Biochemist: A tryptophan sits among the strands at this site on an RNA helicase from the Bacillus cereus group. The binder is an antibody Fv, with heavy (HC) and light (LC) chains each numbered sequentially.

The target, possibly a single domain: MNNLNLKYFIRENDQYKEFKEYNSSFIGEDGVYARQLCQYLIIGGNRYKLIWNEMIDGEDVVILENEGKSTFFEDEKVNIFEDKNILEFRPYNHKKADNMPLATYIWLSGQNEVIRYLLKNAVEIEGLGQRNVHSFEINEDRKAYVIYFEPTDEDIMHFGLN

The starting binder: VH: QVQLQQPGAELVKPGASVKLSCKASGYTYRAASFNWVKQRPGQGLEWIGNIDLLSLKINYNEKFKRKATLTVDTSSSTAYMQLSSLTSDDSAVYYCVRMDLVRPSNVYWGQGTLVTVSA VL: DIVMTQAAPSVSVTPGESVSISCRSSKSVTDSDGYNYLYWFLQRPGQSPQLLIYRASNRASGVPDRFSGSGSGTAFTLRISRVEAEDVGVYYCLQTLETPFTFGAGTKLELK

Backbone model:
């Protein structure tokens, strides 16, 4: 199996500062890949945007920008299990970022199953049917992945996204 | 291995402009910056400015802000510096320096272009 | 702007002996990440500068271990042990903590 290093850097004031490092021996190769498919990282109460990733000298390098404090949702799930993954589905709200209620969530046993979702432009959501993806997020503070989907007119009314 | 190719010399007249090129070849990646450095004969090094290839932000040393214009063509890995309104004070060797944004050990210098401003 | 001062414009050394070159900054170039944003370069006669030391103390690839860097904050030293003829040239420090990046004026190493 390949031994993959994933290194995070934060861009601040024209400097690229070391932030976090993962190795595939701890998070798995799929864990390295899944993180890079997410446009956003939540860690330490902050939201980071992935602005670039590149293979440099045999390592996977990710460059982040800090976007400030993360949004708290009352309905958040916290993963207390090491052998499972949580994938939340939330309607994206273009007007109110703090109003994106949990539509549903699923447990997935492998990171490869998470990646299957993270590779899609549209996903099947139990109870809702098919929806277009807006963005993907990994939340390290609660060990969860989040899919923000584009709401239909029915979703806007059902979830109260006004 | 990164190599930077610069023209060896440019002879120009006072009041004219010149556009210097710096082409990167070999193992190049986008997480880098192109920097420009001036050295007059027998003198030290002065940083002119740079372009960050990811953000495309350009930083100028204020001393050179009205003299130099930095651009880059990322598809050809080529950086350019245009020097305007040339005077004898602009006669110098101009180096391009490619610096890695995340690996500080990866610093590559061109061979420099000798600009001579002569009537 | 951060001013970088190399107090000695030149140093003379007998081949095989050691020499130290100093560089001081008008402001600390140690950032909150603990790193020193300080480089050392050597420019041999007729050549482009080459990297010797990055982050004040780390040797670049291919640089002999007789070159060593030390210091933090505002004061830095490049030490060259067992000086050889190929070490002749001008040594520059550079800070990259803030733009504009600034070089020291250089210290020329000569053999006695």
């Amino acid at each position: 199996m390949n031994n993959l290093n994933l290194k995070y850097f934060i861009r601040e004031n024209d400097q690229y500062k070391e932030f976090k490092e993962y190795n595939s021996s701890f998070i798995g190769e799929d864990g390295v890949y899944a993180r890079q498919l997410c446009q956003y990282l939540i860690i330490g109460g902050n939201r980071y945007k992935l602005i670039w990733n590149e293979m440099i000298d045999g390592e996977d390098v990710v460059i982040l920008e800090n976007e400030g404090k993360s949004t708290f949702f009352e309905d958040e799930k916290v993963n207390i299990f090491e052998d499972k993954n949580i994938l939340e589905f939330r309607p994206y709200n273009h007007k109110k970022a703090d109003n994106m209620p949990l539509a549903t969530y699923i447990w997935l046993s492998g990171q490869n199953e998470v990646i299957r979702y993270l590779l899609k432009n549209a996903v099947e959501i139990e109870g809702l049917g098919q929806r277009n993806v807006h963005s993907f997020e990994i939340n390290e503070d609660r060990k969860a992945y989040v899919i923000y989907f584009e709401p239909t007119d029915e979703d806007i009314m059902h979830f109260g996204l006004n | 291995q990164v190599q930077l190719q610069q023209p060896g010399a440019e002879l120009v007249k006072p009041g004219a402009s010149v556009k210097l090129s710096c082409k990167a070849s070999g193992y190049t990646y986008r997480a880098a910056s192109f920097n420009w450095v001036k050295q007059r004969p027998g003198q030290g090094l002065e940083w002119i400015g740079n372009i960050d290839l990811l953000s495309l932000k350009i930083n100028y040393n204020e001393k050179f802000k009205r003299k130099a214009t930095l651009t880059v063509d990322t598809s050809s890995s080529t950086a350019y510096m245009q020097l305007s309104s040339l005077t004898s004070d602009d006669s110098a060797v101009y180096y391009c320096v490619r610096m890695d944004l995340v690996r500080p050990s990866n610093v590559y210098w061109g061979q420099g272009t000798l600009v001579t401003v002569s009537a | 702007d951060i001013v970088m001062t190399q107090a000695a414009p030149s140093v003379s050394v007998t081949p095989g002996e050691s020499v130290s070159i100093s560089c001081r900054s008008s402001k600390s170039v140690t950032d909150s990440d603990g790193y020193n944003y300080l480089y050392w370069f050597l420019q041999r006669p007729g050549q482009s500068p080459q990297l010797l030391i990055y982050r004040a103390s780390n040797r670049a690839s291919g640089v002999p271990d007789r070159f060593s860097g030390s210091g933090s904050g505002t004061a830095f030293t490049l030490r060259i042990s067992r000086v050889e003829a190929e070490d002749v040239g001008v040594y520059y420090c550079l800070q990259t903590l803030e733009t504009p990046f600034t070089f020291g004026a250089g210290t020329k190493l000569e053999l006695k």

How do they meet?

Structural biologist: The structures and binding effects, however plausible, are all computed rather than measured. I prefix binder residues with HC or LC, so bare ones are the target's. The first HC loop runs along W52 to D57, the second reaches D14, Y16 and W52, and the third covers F9, Y16, I56 and V61 beside acidic D57 and E59. The LC meets Q15, K17 and E18.

Biochemist: The first round makes HC R to A at position 30 and HC L to F at position 54. Both original residues rest against W52. How do you rate the pair?

Structural biologist: Harmful to predicted binding, most likely. HC A30 keeps W52 and a backbone hydrogen bond to E54, while HC F54 spreads over Y16, I51, W52 and I63. LC S32 gains a hydrogen bond to K17, but LC R55 loses its salt bridge with E18. The bulkier ring may shift how the binder sits.

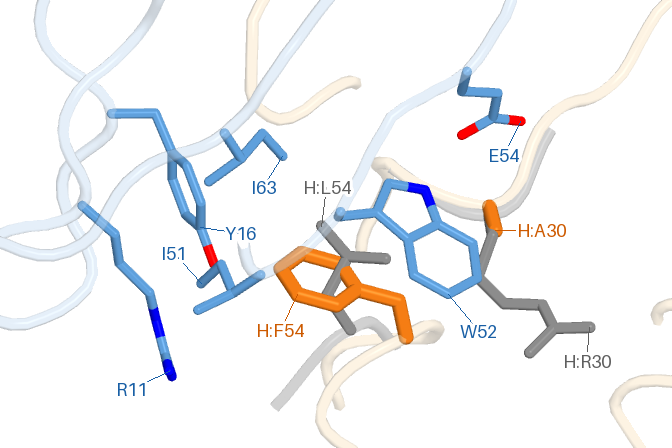
HC R to A at position 30 and L to F at position 54, with old side chains gray, new ones orange, and target residues including Y16, W52 and E54 blue. Each close-up shows one of several predicted models, with close polar atoms joined by dashes; the discussion ignores those that don't recur across predictions.

Biochemist: Next, HC L to F at position 54 comes with HC N to I at position 106, where the asparagine grazes D57. Better, worse or a tie?

Structural biologist: Worse, by prediction, so the start remains the reference, our best design so far. HC F54 meets R11, I51 and W52, and HC I106 has no lasting contact. HC R103 loses its bonds to E59 and the I56 backbone. The phenylalanine is the common suspect, though it is not tested alone.

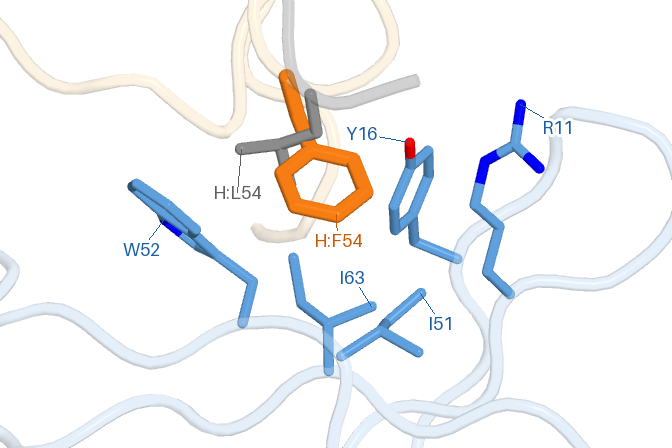
HC L to F at position 54, with target R11, I51 and W52.

Biochemist: Now HC A to L at position 31 and HC R to K at position 103. The alanine's backbone bonds to E54; the arginine holds I56 and pairs with D57 and E59. Should I expect binding to stay intact or change?

Structural biologist: Expect a change for the better, and both substitutions enter the reference. HC L31 keeps the backbone bond and nestles among W52, E54, I56 and I63. HC K103 lies against I56 and D57 and pairs with E59, though it nears the positive K7. Leucine plausibly covers a greasy patch that alanine cannot reach, but the credit belongs to the pair.

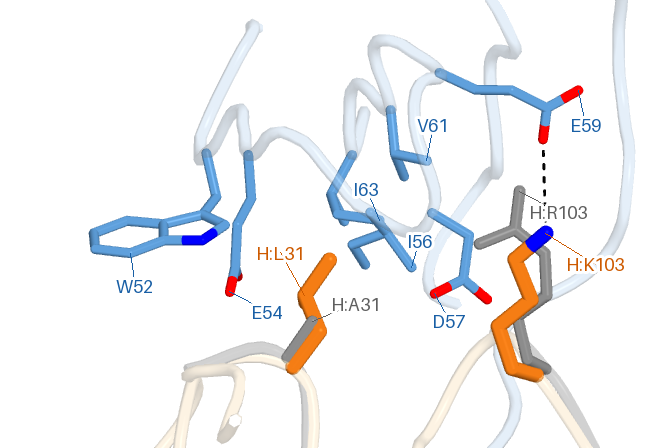
HC A to L at position 31 and R to K at position 103, with target W52, I56, E59 and I63.

Biochemist: Take HC Y to W at position 29 and LC Y to D at position 35. The HC tyrosine touches E54 and I56 and hydrogen-bonds to D57; the LC one bonds to E18. Which way does binding move?

Structural biologist: Nowhere much in the predictions, so the reference stays. HC W29 lies across E54, I56 and D57. LC D35 forms a salt bridge with K17, while LC R55 loses its bridge to E18. One aromatic ring seems to stand in for another, and the charge trades may cancel.

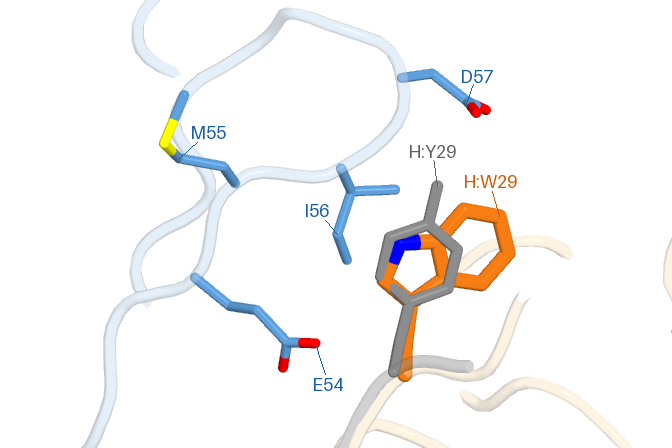
HC Y to W at position 29, with target E54, I56 and D57.

Biochemist: Then HC D to T at position 52 and HC L to G at position 54. The aspartate hydrogen-bonds to Y16, and the leucine now touches Y16, W52 and I63. Does this bind more tightly than the reference?

Structural biologist: No, predicted binding is far weaker. Neither new residue keeps a steady hold on the target. Glycine has no side chain to cover the hydrophobic surface, and threonine lacks the carboxylate that suits a tyrosine hydroxyl, so both losses may count.

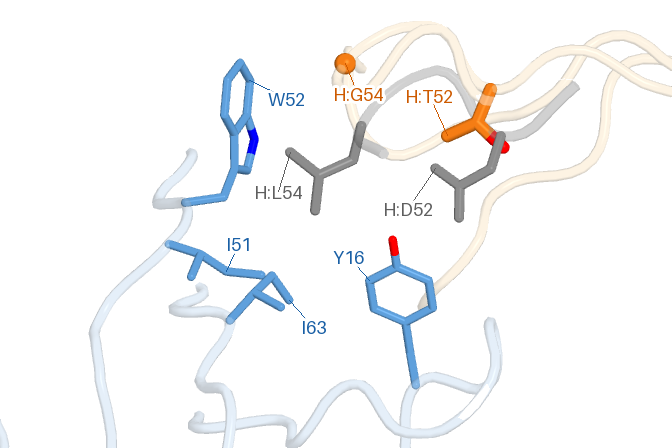
HC D to T at position 52 and L to G at position 54, with target Y16, W52 and I63.

Biochemist: Rate HC R to T at position 30 with LC L to Y at position 97. The arginine meets W52 and E54, and the leucine's backbone bonds to Q15.

Structural biologist: Most likely neutral, as modelled, and neither is kept. Both replacements preserve those contacts, probably because backbone bonds ask little of the side chain. LC Y35 and LC R55 let go of E18 at no evident cost.

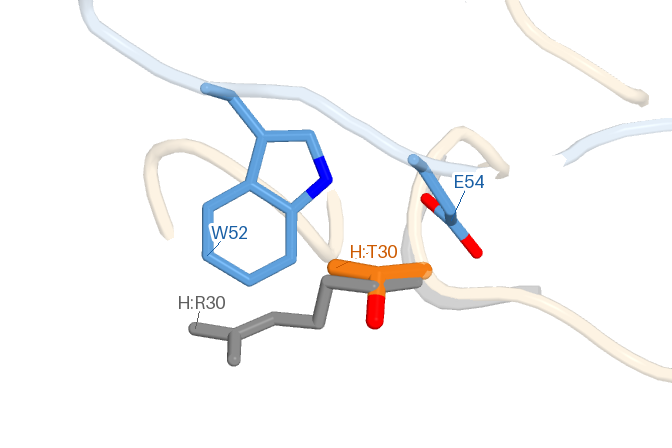
HC R to T at position 30, with target W52 and E54.

Biochemist: How would you tag HC Y to E at position 29 with LC D to L at position 33? The tyrosine spans E54, I56 and D57, while the aspartate only brushes K17.

Structural biologist: Far worse in predicted binding. HC E29 still reaches I56 but puts a negative charge beside D57, which probably repels it. LC L33 just skims E18. The HC L31 backbone bond to E54 goes, as does the LC D31 salt bridge with K17, so both chains may contribute.

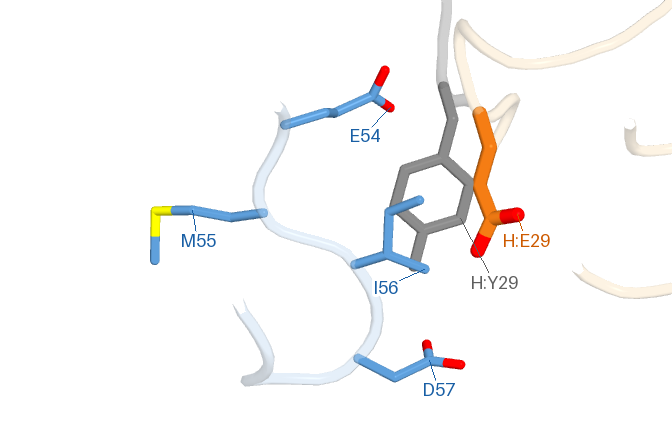
HC Y to E at position 29, with target E54, I56 and D57.

Biochemist: HC L to F at position 54 and HC N to I at position 106 return, on the current reference. The leucine contacts Y16, W52 and I63; the asparagine grazes D57. Is binding intact or changed?

Structural biologist: Changed for the worse, the predictions say. HC F54 touches I51 and W52 but gives up Y16 and I63, and HC I106 stays marginal. Leucine's smaller, branched shape may fit here better than a flat ring.

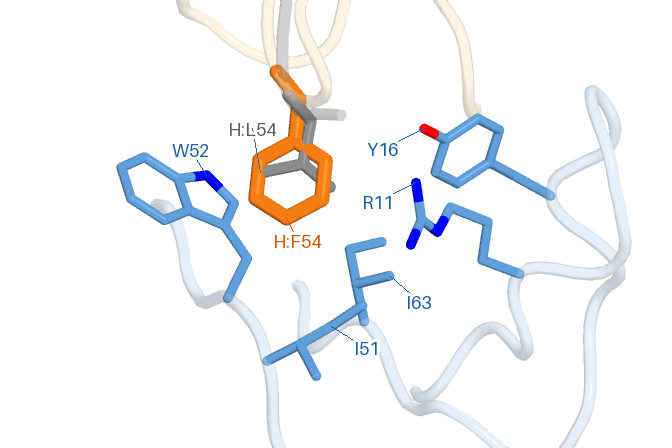
HC L to F at position 54, with target Y16, I51, W52 and I63.

Biochemist: Where does binding go with HC R to L at position 30, beside W52 and E54, and LC D to Q at position 33, at the fringe of K17?

Structural biologist: Downward, as computed. Both new residues keep the old contacts. LC Y35 loses E18, but that also happens in the neutral round with HC T30, so the contacts don't explain this drop.

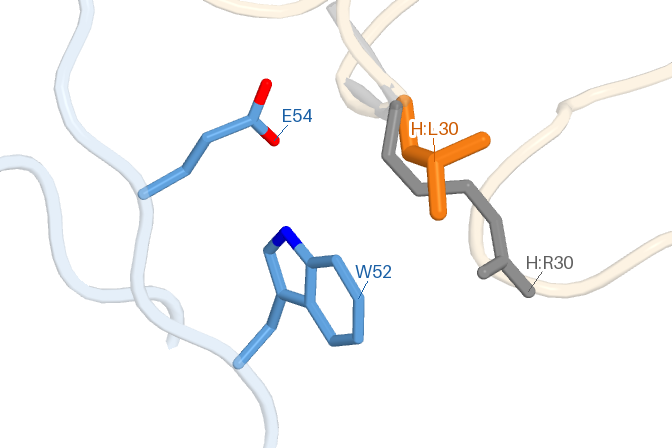
HC R to L at position 30, with target W52 and E54.

Biochemist: Consider HC L to M at position 31, among W52, E54, I56 and I63, and HC L to I at position 101, against Y16. Is binding any tighter?

Structural biologist: No, it is predicted to be much weaker. HC M31 keeps those neighbours and adds V61, HC I101 still meets Y16, and LC T96 loses its backbone bond to Q15. That seems little for so large a fall. Methionine's flexibility or isoleucine's branching near the backbone might carry a hidden cost.

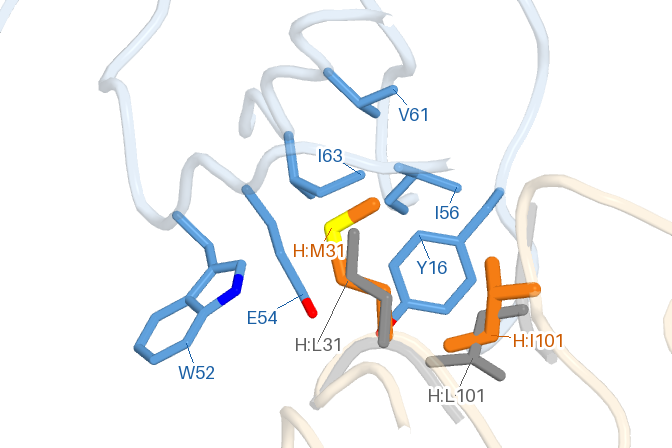
HC L to M at position 31 and L to I at position 101, with target Y16, W52 and V61.

Biochemist: What is your rating for HC D to Y at position 52 and HC V to Y at position 102? The aspartate bonds to Y16, and the valine leans on F9.

Structural biologist: Very harmful, going by the prediction. HC Y52 trades Y16 for D14. HC Y102 reaches F9, I56, D57 and V61 and hydrogen-bonds to E59, while HC L31 comes off W52. The large rings may gain their contacts by displacing better ones.

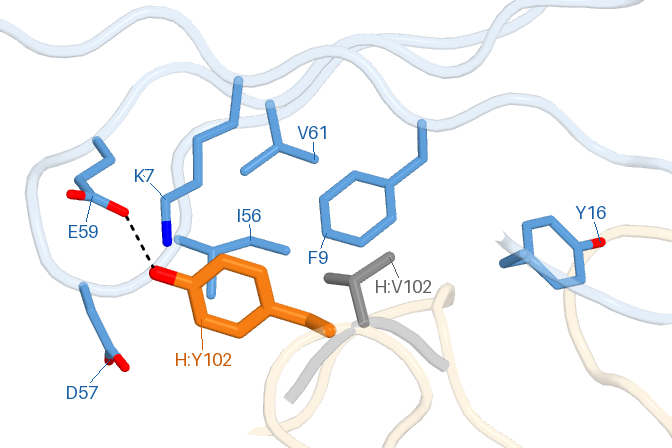
HC V to Y at position 102, with target F9, I56, E59 and V61.

Biochemist: Next come HC L to Y at position 31, in the patch by W52, and HC K to L at position 103, where lysine meets I56, D57 and E59. Better, worse or tied?

Structural biologist: Far worse, computationally. The variant cannot be placed reliably on the target, so its contacts are unknown. Tyrosine may be too large for the patch, and leucine removes a positive charge facing an acidic spot.

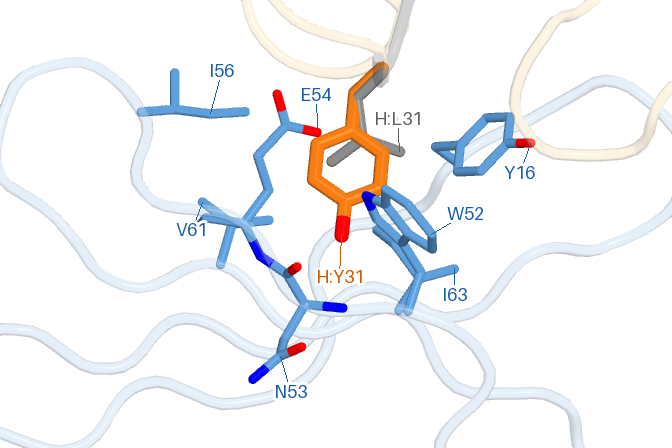
HC L to Y at position 31, overlaid on the reference's pose, with target W52, E54, I56 and I63.

Biochemist: Now HC D to S at position 100 and LC F to Y at position 101. Each sits in its chain's third loop, without steady target contact. Should I expect binding to change?

Structural biologist: Yes, predicted binding improves greatly, and both join the reference. Neither new residue has steady contact either. HC K103 leaves K7 but also loses E59, and HC Y29 leaves E54, so the contacts don't account for the gain. The pair might settle the loops or the fit between HC and LC.

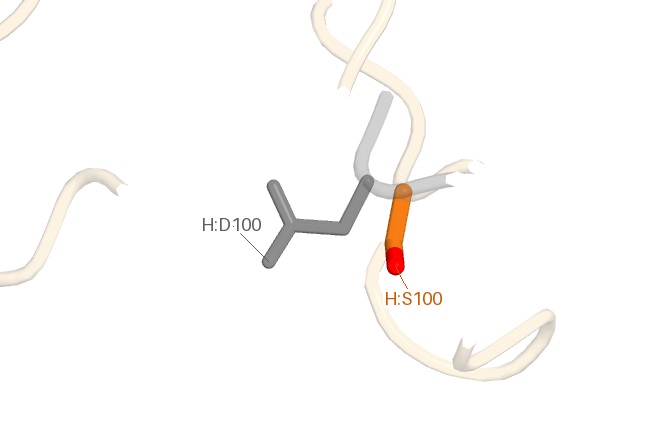
HC D to S at position 100, with no target residue near enough to draw.

Biochemist: Which direction for HC L to G at position 31 with HC N to L at position 106? The leucine lies against W52, I56 and I63, and the asparagine now has no stable partner.

Structural biologist: Sharply downward in predicted binding. HC G31 retains only the backbone bond to E54, and HC L106 merely brushes I56 and D57. Hydrogen bonds from HC Y27 to D57 and HC S55 to R11 also disappear. Uncovering the hydrophobic patch is a likely cause, perhaps along with a looser loop.

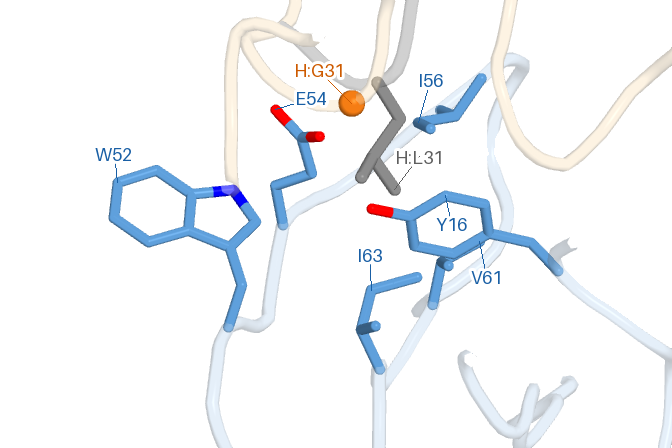
HC L to G at position 31, with target W52, E54, I56 and I63.

Biochemist: Take HC R to M at position 30, by W52 and E54, and HC S to W at position 55, where serine bonds to R11. Tighter than the reference?

Structural biologist: No, modelled binding is weaker. HC M30 keeps the old contacts. HC W55 lies on R11 and I51 and bonds to Y16, but HC D52 loses its own bond to Y16, and HC L54 loses Y16 and I63. The tryptophan may crowd its neighbours.

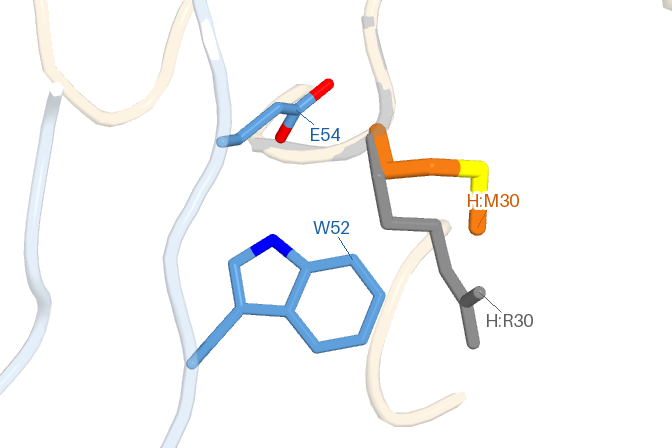
HC R to M at position 30, with target W52 and E54.

Biochemist: Rate HC Y to F at position 27 with HC Y to V at position 29. The former tyrosine bonds to the D57 backbone, and the latter rests on I56.

Structural biologist: Most likely very harmful to predicted binding. HC F27, lacking the hydroxyl, loses steady contact, and HC V29 touches E54 instead of I56. Either the missing bond or the missing ring could be responsible.

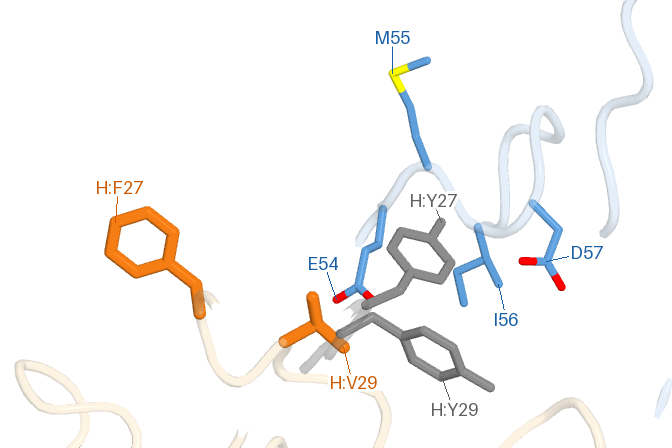
HC Y to F at position 27 and Y to V at position 29, with target E54, I56 and D57.

Biochemist: Which design comes out best?

Structural biologist: The one with HC A to L at position 31, HC D to S at position 100, HC R to K at position 103 and LC F to Y at position 101. It is predicted to bind far better than the start, with a confidently modelled interface.

Its sequence: VH: QVQLQQPGAELVKPGASVKLSCKASGYTYRLASFNWVKQRPGQGLEWIGNIDLLSLKINYNEKFKRKATLTVDTSSSTAYMQLSSLTSDDSAVYYCVRMSLVKPSNVYWGQGTLVTVSA VL: DIVMTQAAPSVSVTPGESVSISCRSSKSVTDSDGYNYLYWFLQRPGQSPQLLIYRASNRASGVPDRFSGSGSGTAFTLRISRVEAEDVGVYYCLQTLETPYTFGAGTKLELK

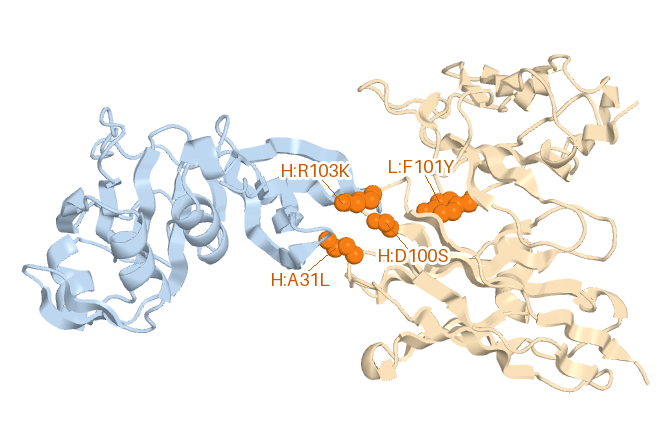
The final complex, with the target pale blue, the binder pale orange and side chains that differ from the start as orange spheres.

Biochemist: So what does this target want from a binder?

Structural biologist: Every substitution comes paired, so single positions are inferences. The predictions favor leucines at HC 31 and HC 54, covering the hydrophobic surface around W52 and I63, with HC D52 bonding to Y16. They favor HC Y27, an aromatic ring at HC 29 and a positive charge at HC 103 around I56 and D57, plus HC L101 on Y16 and a compact HC V102 on F9. The LC holds Q15 and K17, while E18 seems dispensable. Behind the interface, they favor HC S100 and LC Y101 together.

They disfavor negative charge beside D57, glycine at HC 31 or HC 54, and large rings at HC 31, 52, 54, 55 or 102, even where those rings touch more of the target.